# Editing a nanobody against a molybdopterin synthase sulfur carrier subunit

Our target was the molybdopterin synthase sulfur carrier subunit from Rhodospirillales.

Target sequence: MKVRVKLLSPAGDMPKGFDPFGEAEKDLATGATVADVIAQIELPKEESYTSLVNGQPVTPDDRAGHTLSDGDEITLLPAIQGG

Starting nanobody, numbered sequentially along the chain: QVQLQESGGGLVQAGGSLRLSCAASGSVSDVILETWYRQAPGKQREWVATMILYEPIYYASSVEGRFTLSRDNAKNTVYLQMNSLKPEDTAVYYCNLMTRRGDYWGQGTQVTVSS

Every structure and binding outcome here came from computation, and none was measured.

## Y58H

Variant Y58H was predicted to preserve affinity. In the binder's CDR2, Y58 had rested against target N54 and G55 and hydrogen-bonded to target E73. Histidine kept that packing and bonded to the N54 backbone instead, so one polar contact plausibly paid for the other. The starting design remained our incumbent, the best so far.

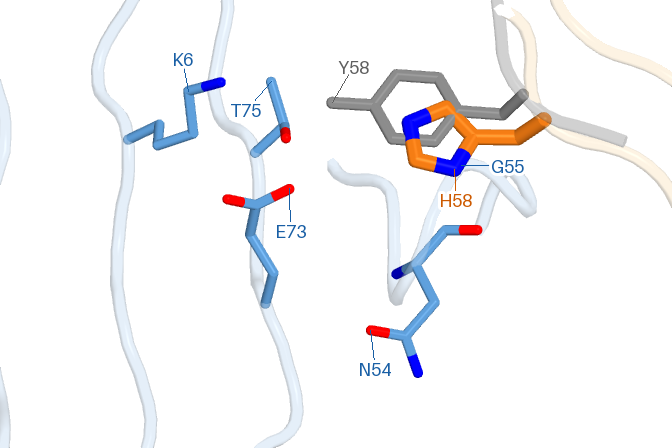
Y58H near target N54, G55 and E73, with the old side chain gray, the new one orange and target residues blue. Each close-up shows one of several predicted models, with close polar atoms joined by dashes; the text counts only contacts that most of the models share.

## I32Y+P56T+Y58H+M98T

I32Y+P56T+Y58H+M98T probably improved binding, by a large predicted margin. In CDR1, I32 had touched target L77; tyrosine also reached target P78 and hydrogen-bonded to its backbone. H58 again bonded to target N54, binder position 56 had no stable contact before or after, and T98 in CDR3 only grazed target T50, where methionine had packed.

Elsewhere, binder L33 gained target T50 and binder L53 gained target L8 and L77, while binder E55 lost L8 and its salt bridge to target K6. No single edit could take the credit, and all four went into the new incumbent.

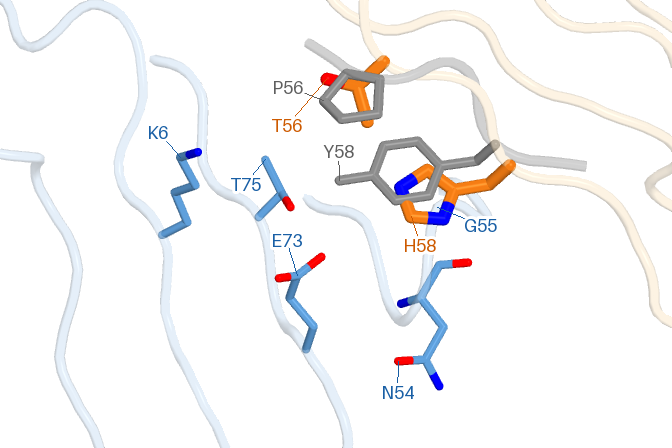
Y58H and P56T, with target N54, G55 and E73.

## H58L

The binder was altered by H58L, and its predicted grip loosened sharply. Histidine had lain against target N54 and G55, bonding to the N54 backbone; with leucine, no reliable pose emerged. This loop seemed to prefer a flat ring capable of hydrogen bonding, which tyrosine and histidine had both supplied. We kept H58.

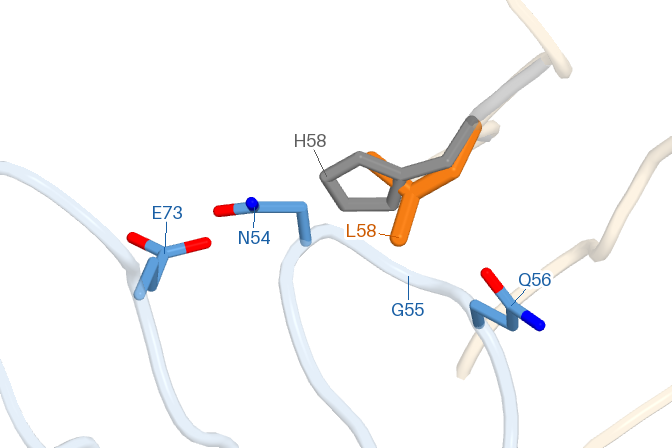
H58L laid onto the incumbent's pose, beside target N54, G55 and Q56.

## Y32L+L33F+I52W+H58L

According to the prediction, Y32L+L33F+I52W+H58L made the binder far worse at holding the target. Binder L33 and I52 had both met target L52, and larger rings might have crowded it, while the new leucines gave up side-chain hydrogen bonding. But the design could not be placed confidently, and H58L alone had already been very costly. The incumbent stayed.

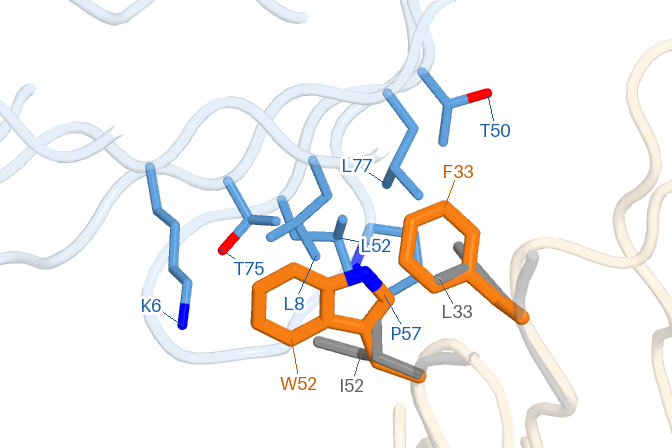
L33F and I52W laid onto the incumbent's pose, near target T50, L52 and L77.

## G102S

Applied to this binder, G102S was predicted to be beneficial for binding. This CDR3 position had no lasting target contact as either glycine or serine, so the contacts did not explain the gain. Serine might have restrained a flexible loop, though that was only a guess. This design became the incumbent.

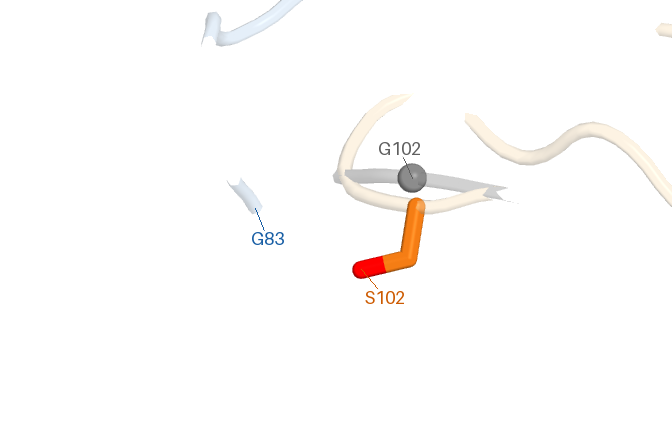
G102S, shown with target G83.

## T35W+T50Q+H58Q+R100M

Next came the binder carrying T35W+T50Q+H58Q+R100M, which greatly underperformed the incumbent in predicted binding. T35 in CDR1 had touched target P57, while binder T50, H58 and R100 had hydrogen-bonded to the target backbone at G55, N54 and I80, respectively. Larger residues might not have fitted where the threonines sat, but without a trustworthy pose the cause stayed open. Nothing carried forward.

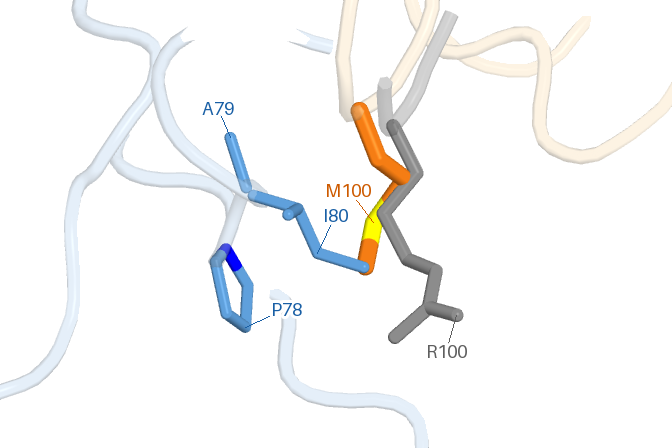
R100M laid onto the incumbent's pose, beside target P78, A79 and I80.

## Y32W+T98A+R100I+S102L

Variant Y32W+T98A+R100I+S102L was predicted to lower affinity greatly. Binder Y32 and R100 had together covered target L77 through I80, and the new design found no convincing placement. Losing the tyrosine hydroxyl or putting a branched isoleucine in CDR3 could have disturbed that fit, though neither was tested alone. We retained the incumbent.

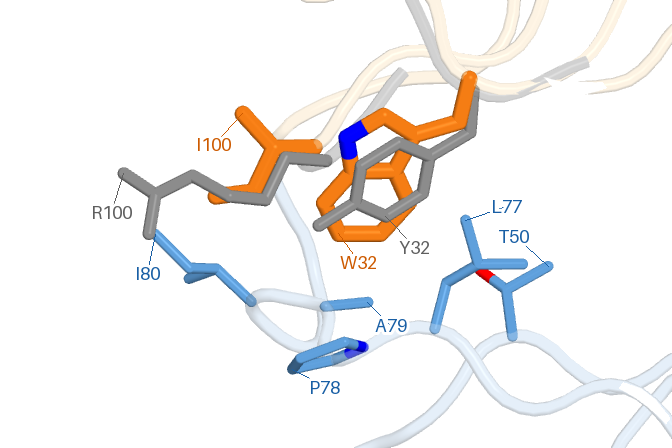
Y32W and R100I laid onto the incumbent's pose, along target L77 through I80.

## R100K

R100K probably made no difference to binding, as modelled. Lysine lost arginine's contact with target A79, but still lay against target I80 and kept the backbone-to-backbone hydrogen bond there. That bond needed no particular side chain, and another long, flexible, positive residue apparently served about as well. The incumbent kept R100.

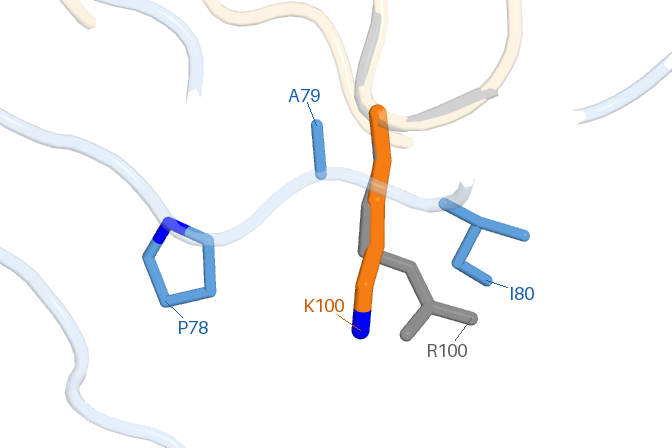
R100K beside target P78, A79 and I80.

## Y32L+I52V+T98G+S102Y

With Y32L+I52V+T98G+S102Y, the binder's computed grip became much looser. L32 merely brushed the target and lacked tyrosine's bond to target P78. Binder position 52 shifted from target L52 to L77, and neither G98 nor Y102 held a contact.

Unedited residues suffered too: binder T35 left target P57, and H58 and R100 lost their bonds to the target backbone. That suggested the whole interface had slipped, and the incumbent stood.

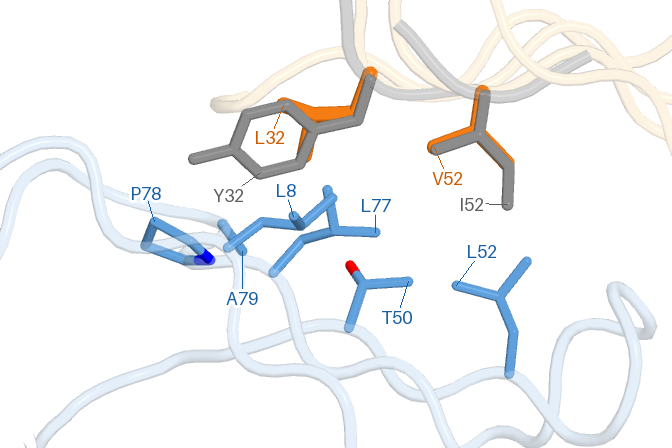
Y32L and I52V near target L52, L77 and P78.

## L33E+T50V+L53I+R100F

By the prediction, L33E+T50V+L53I+R100F left the binder much less able to hold the target. Binder L33 had nestled among target T50, L52 and P57, a largely nonpolar patch likely to disfavor glutamate's charge. Valine at binder position 50 also lacked a hydroxyl to bond with target G55. With no dependable pose, we could not separate these effects from the other two edits, and kept the incumbent.

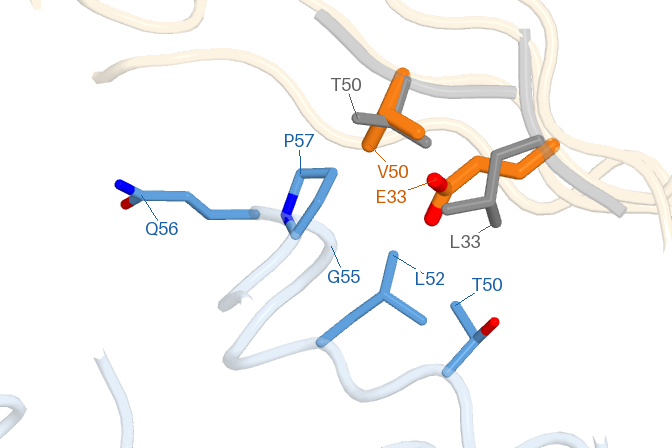
L33E and T50V laid onto the incumbent's pose, near target L52, G55 and P57.

## T98F

On its own, T98F was predicted to be strongly detrimental to binding. Threonine had scarcely reached target T50, whereas phenylalanine pressed against target T50, A79 and Q81. Meanwhile, binder L33 traded target T50 and P57 for L77, and binder L53 lost L77. The ring seemed to win its contacts by displacing other packing, so T98 stayed.

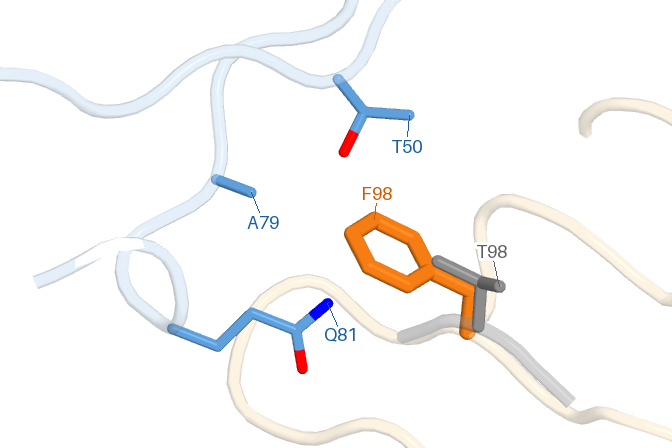
T98F with target T50, A79 and Q81.

## Y32M+T35S+T50G+S102R

Here the binder carried Y32M+T35S+T50G+S102R, and it fell far short of the incumbent in modelled binding. M32 kept target L77 but lost P78, S35 and G50 let go of target P57 and G55, and R102 found no stable partner. Binder R100 gained a bond to the target P78 backbone, while binder L33 lost target T50. The losses apparently outweighed that gain, and the incumbent remained.

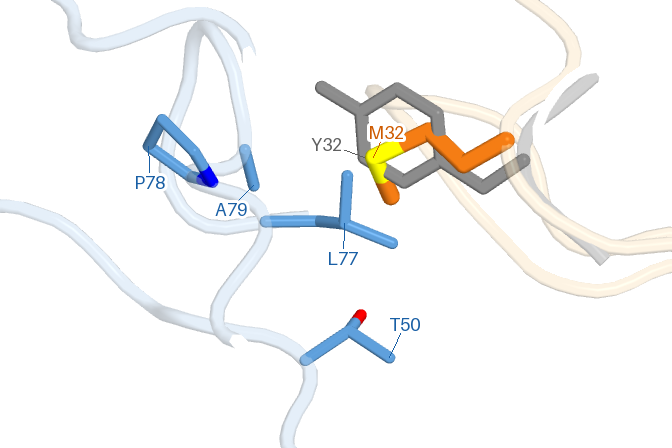
Y32M near target T50, L77 and P78.

## Y32F

Variant Y32F came out as affinity-preserving in the prediction. Phenylalanine gave up the hydrogen bond to target P78 but lay across target L77, P78 and A79, and binder R100 picked up a bond to the P78 backbone. The ring therefore seemed more important than its hydroxyl, although the new bond may have compensated. The incumbent kept Y32.

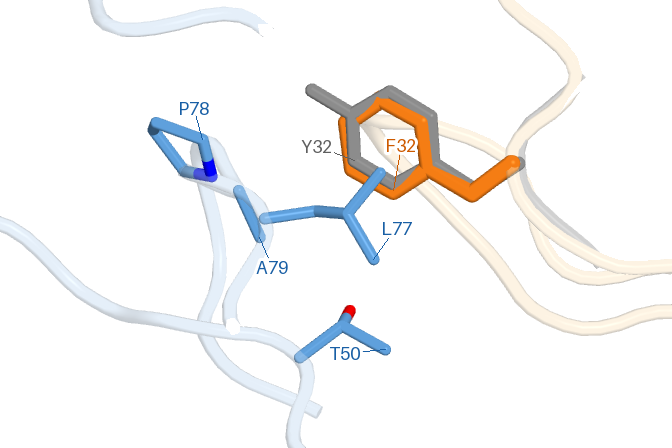
Y32F beside target L77, P78 and A79.

## Y32I+L53G+R100Y+S102G

Y32I+L53G+R100Y+S102G probably impaired binding, and the predicted loss was large. It removed the ring against target L77 and P78, stripped away a CDR2 leucine that also met L77, replaced the arginine against target I80, and undid the favorable G102S. Any of these could have contributed, since the new pose was too uncertain to read. None was kept.

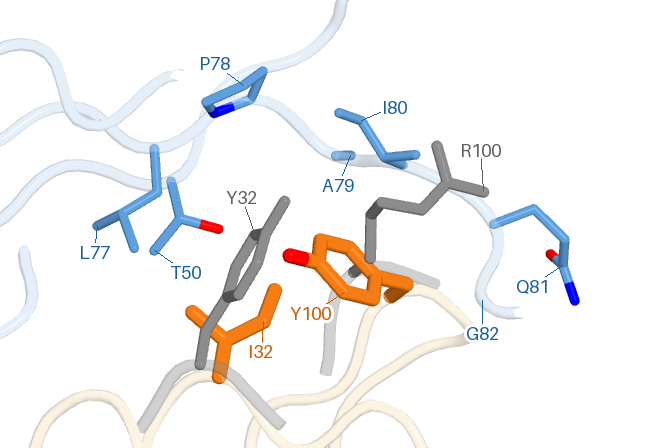
R100Y and Y32I, with target L77 through G82.

## R101S

The binder was altered by R101S, and its predicted grip stayed about as it was. At this CDR3 position, serine touched target I80 just as arginine had. That suggested neither length nor positive charge was essential here. With no clear gain, the incumbent retained R101.

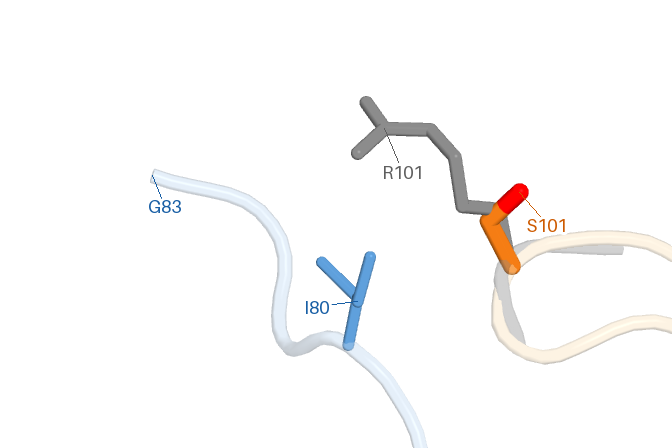
R101S with target I80 and G83.

## Y32W+T50S+H58Q+R101V

According to the prediction, Y32W+T50S+H58Q+R101V greatly weakened the binder's hold. Binder Y32, T50 and H58 had bonded to the target backbone at P78, G55 and N54. Their replacements could all form hydrogen bonds in principle, yet no credible pose appeared. Shape and reach perhaps mattered as much as polarity, though no edit was isolated. The incumbent was unchanged.

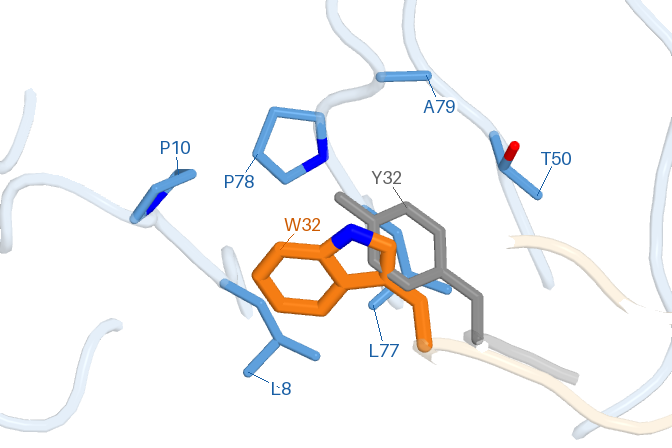
Y32W laid onto the incumbent's pose, near target L77, P78 and A79.

## Y32F+L33I+L53F+R101Y

Applied together, Y32F+L33I+L53F+R101Y were predicted to be highly detrimental to binding. F32 touched only target L77, I33 exchanged target P57 for L77, F53 moved from L77 to target L8, and Y101 just skimmed target I80. Because Y32F alone had been tolerated, the other edits or their combination were the likelier cause. We stayed with the incumbent.

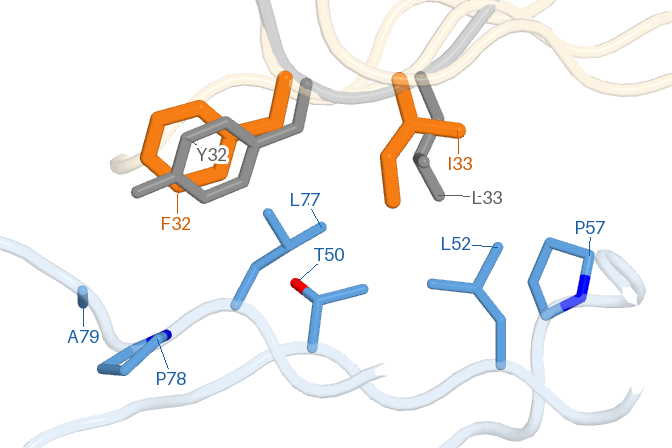
L33I and Y32F near target L52, P57 and L77.

## Y32D+T35A+T98S+R100Y

The binder carrying Y32D+T35A+T98S+R100Y trailed the incumbent by a wide margin in predicted binding. D32 hydrogen-bonded to target T50 and kept L77 but lost P78, while Y100 bonded to target S48 and left I80. A35 and S98 made no persistent contact, binder L33 lost target T50, and H58 lost its bond to target N54. The new hydrogen bonds seemed poor substitutes for the old arrangement, and these edits were dropped.

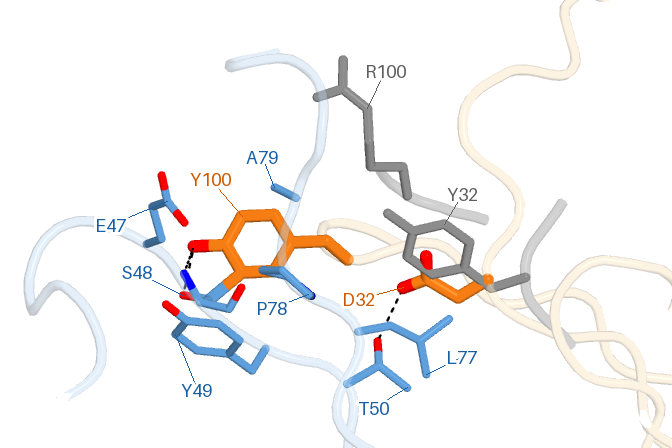
R100Y and Y32D with target S48, T50, L77 and A79.

## I32Y+P56T+Y58H+M98T+G102S

The best design overall carried I32Y+P56T+Y58H+M98T+G102S. It was predicted to bind far better than the start, with moderate confidence in its modelled interface.

Final sequence: QVQLQESGGGLVQAGGSLRLSCAASGSVSDVYLETWYRQAPGKQREWVATMILYETIHYASSVEGRFTLSRDNAKNTVYLQMNSLKPEDTAVYYCNLTTRRSDYWGQGTQVTVSS

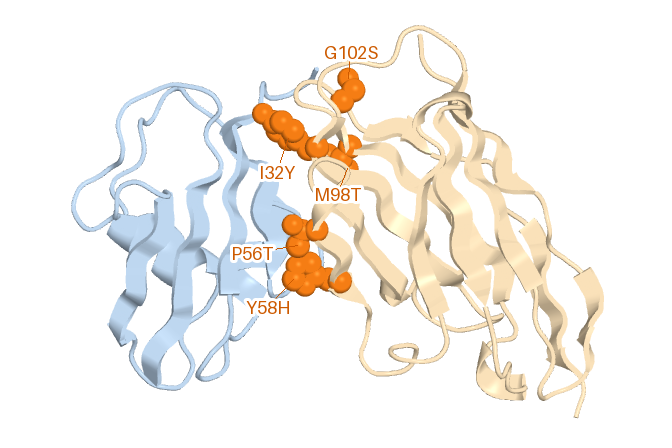
The whole final complex, with the target pale blue, the binder pale orange and side chains that differ from the start as orange spheres.

So what did this target want? The predictions favored nonpolar packing over target L52, L77 and P78, bordered by hydrogen bonds to the target backbone. On the binder, that meant tyrosine or phenylalanine at 32, supported by the aliphatic L33, I52 and L53. At the target's N54 to P57 loop, they favored histidine or tyrosine at binder position 58, alongside the binder's small T35 and T50 and framework W47. Binder positions 33, 35, 50, 52 and 53 changed only in combinations, and W47 never changed, so their individual needs remained less certain.

In CDR3, the predictions favored arginine or lysine at 100, with its backbone bonded to target I80, and serine over glycine at 102, while 101 accepted arginine or serine. They argued against leucine at 58, a bulky phenylalanine at 98, and replacing several of the improved interface's contact residues at once.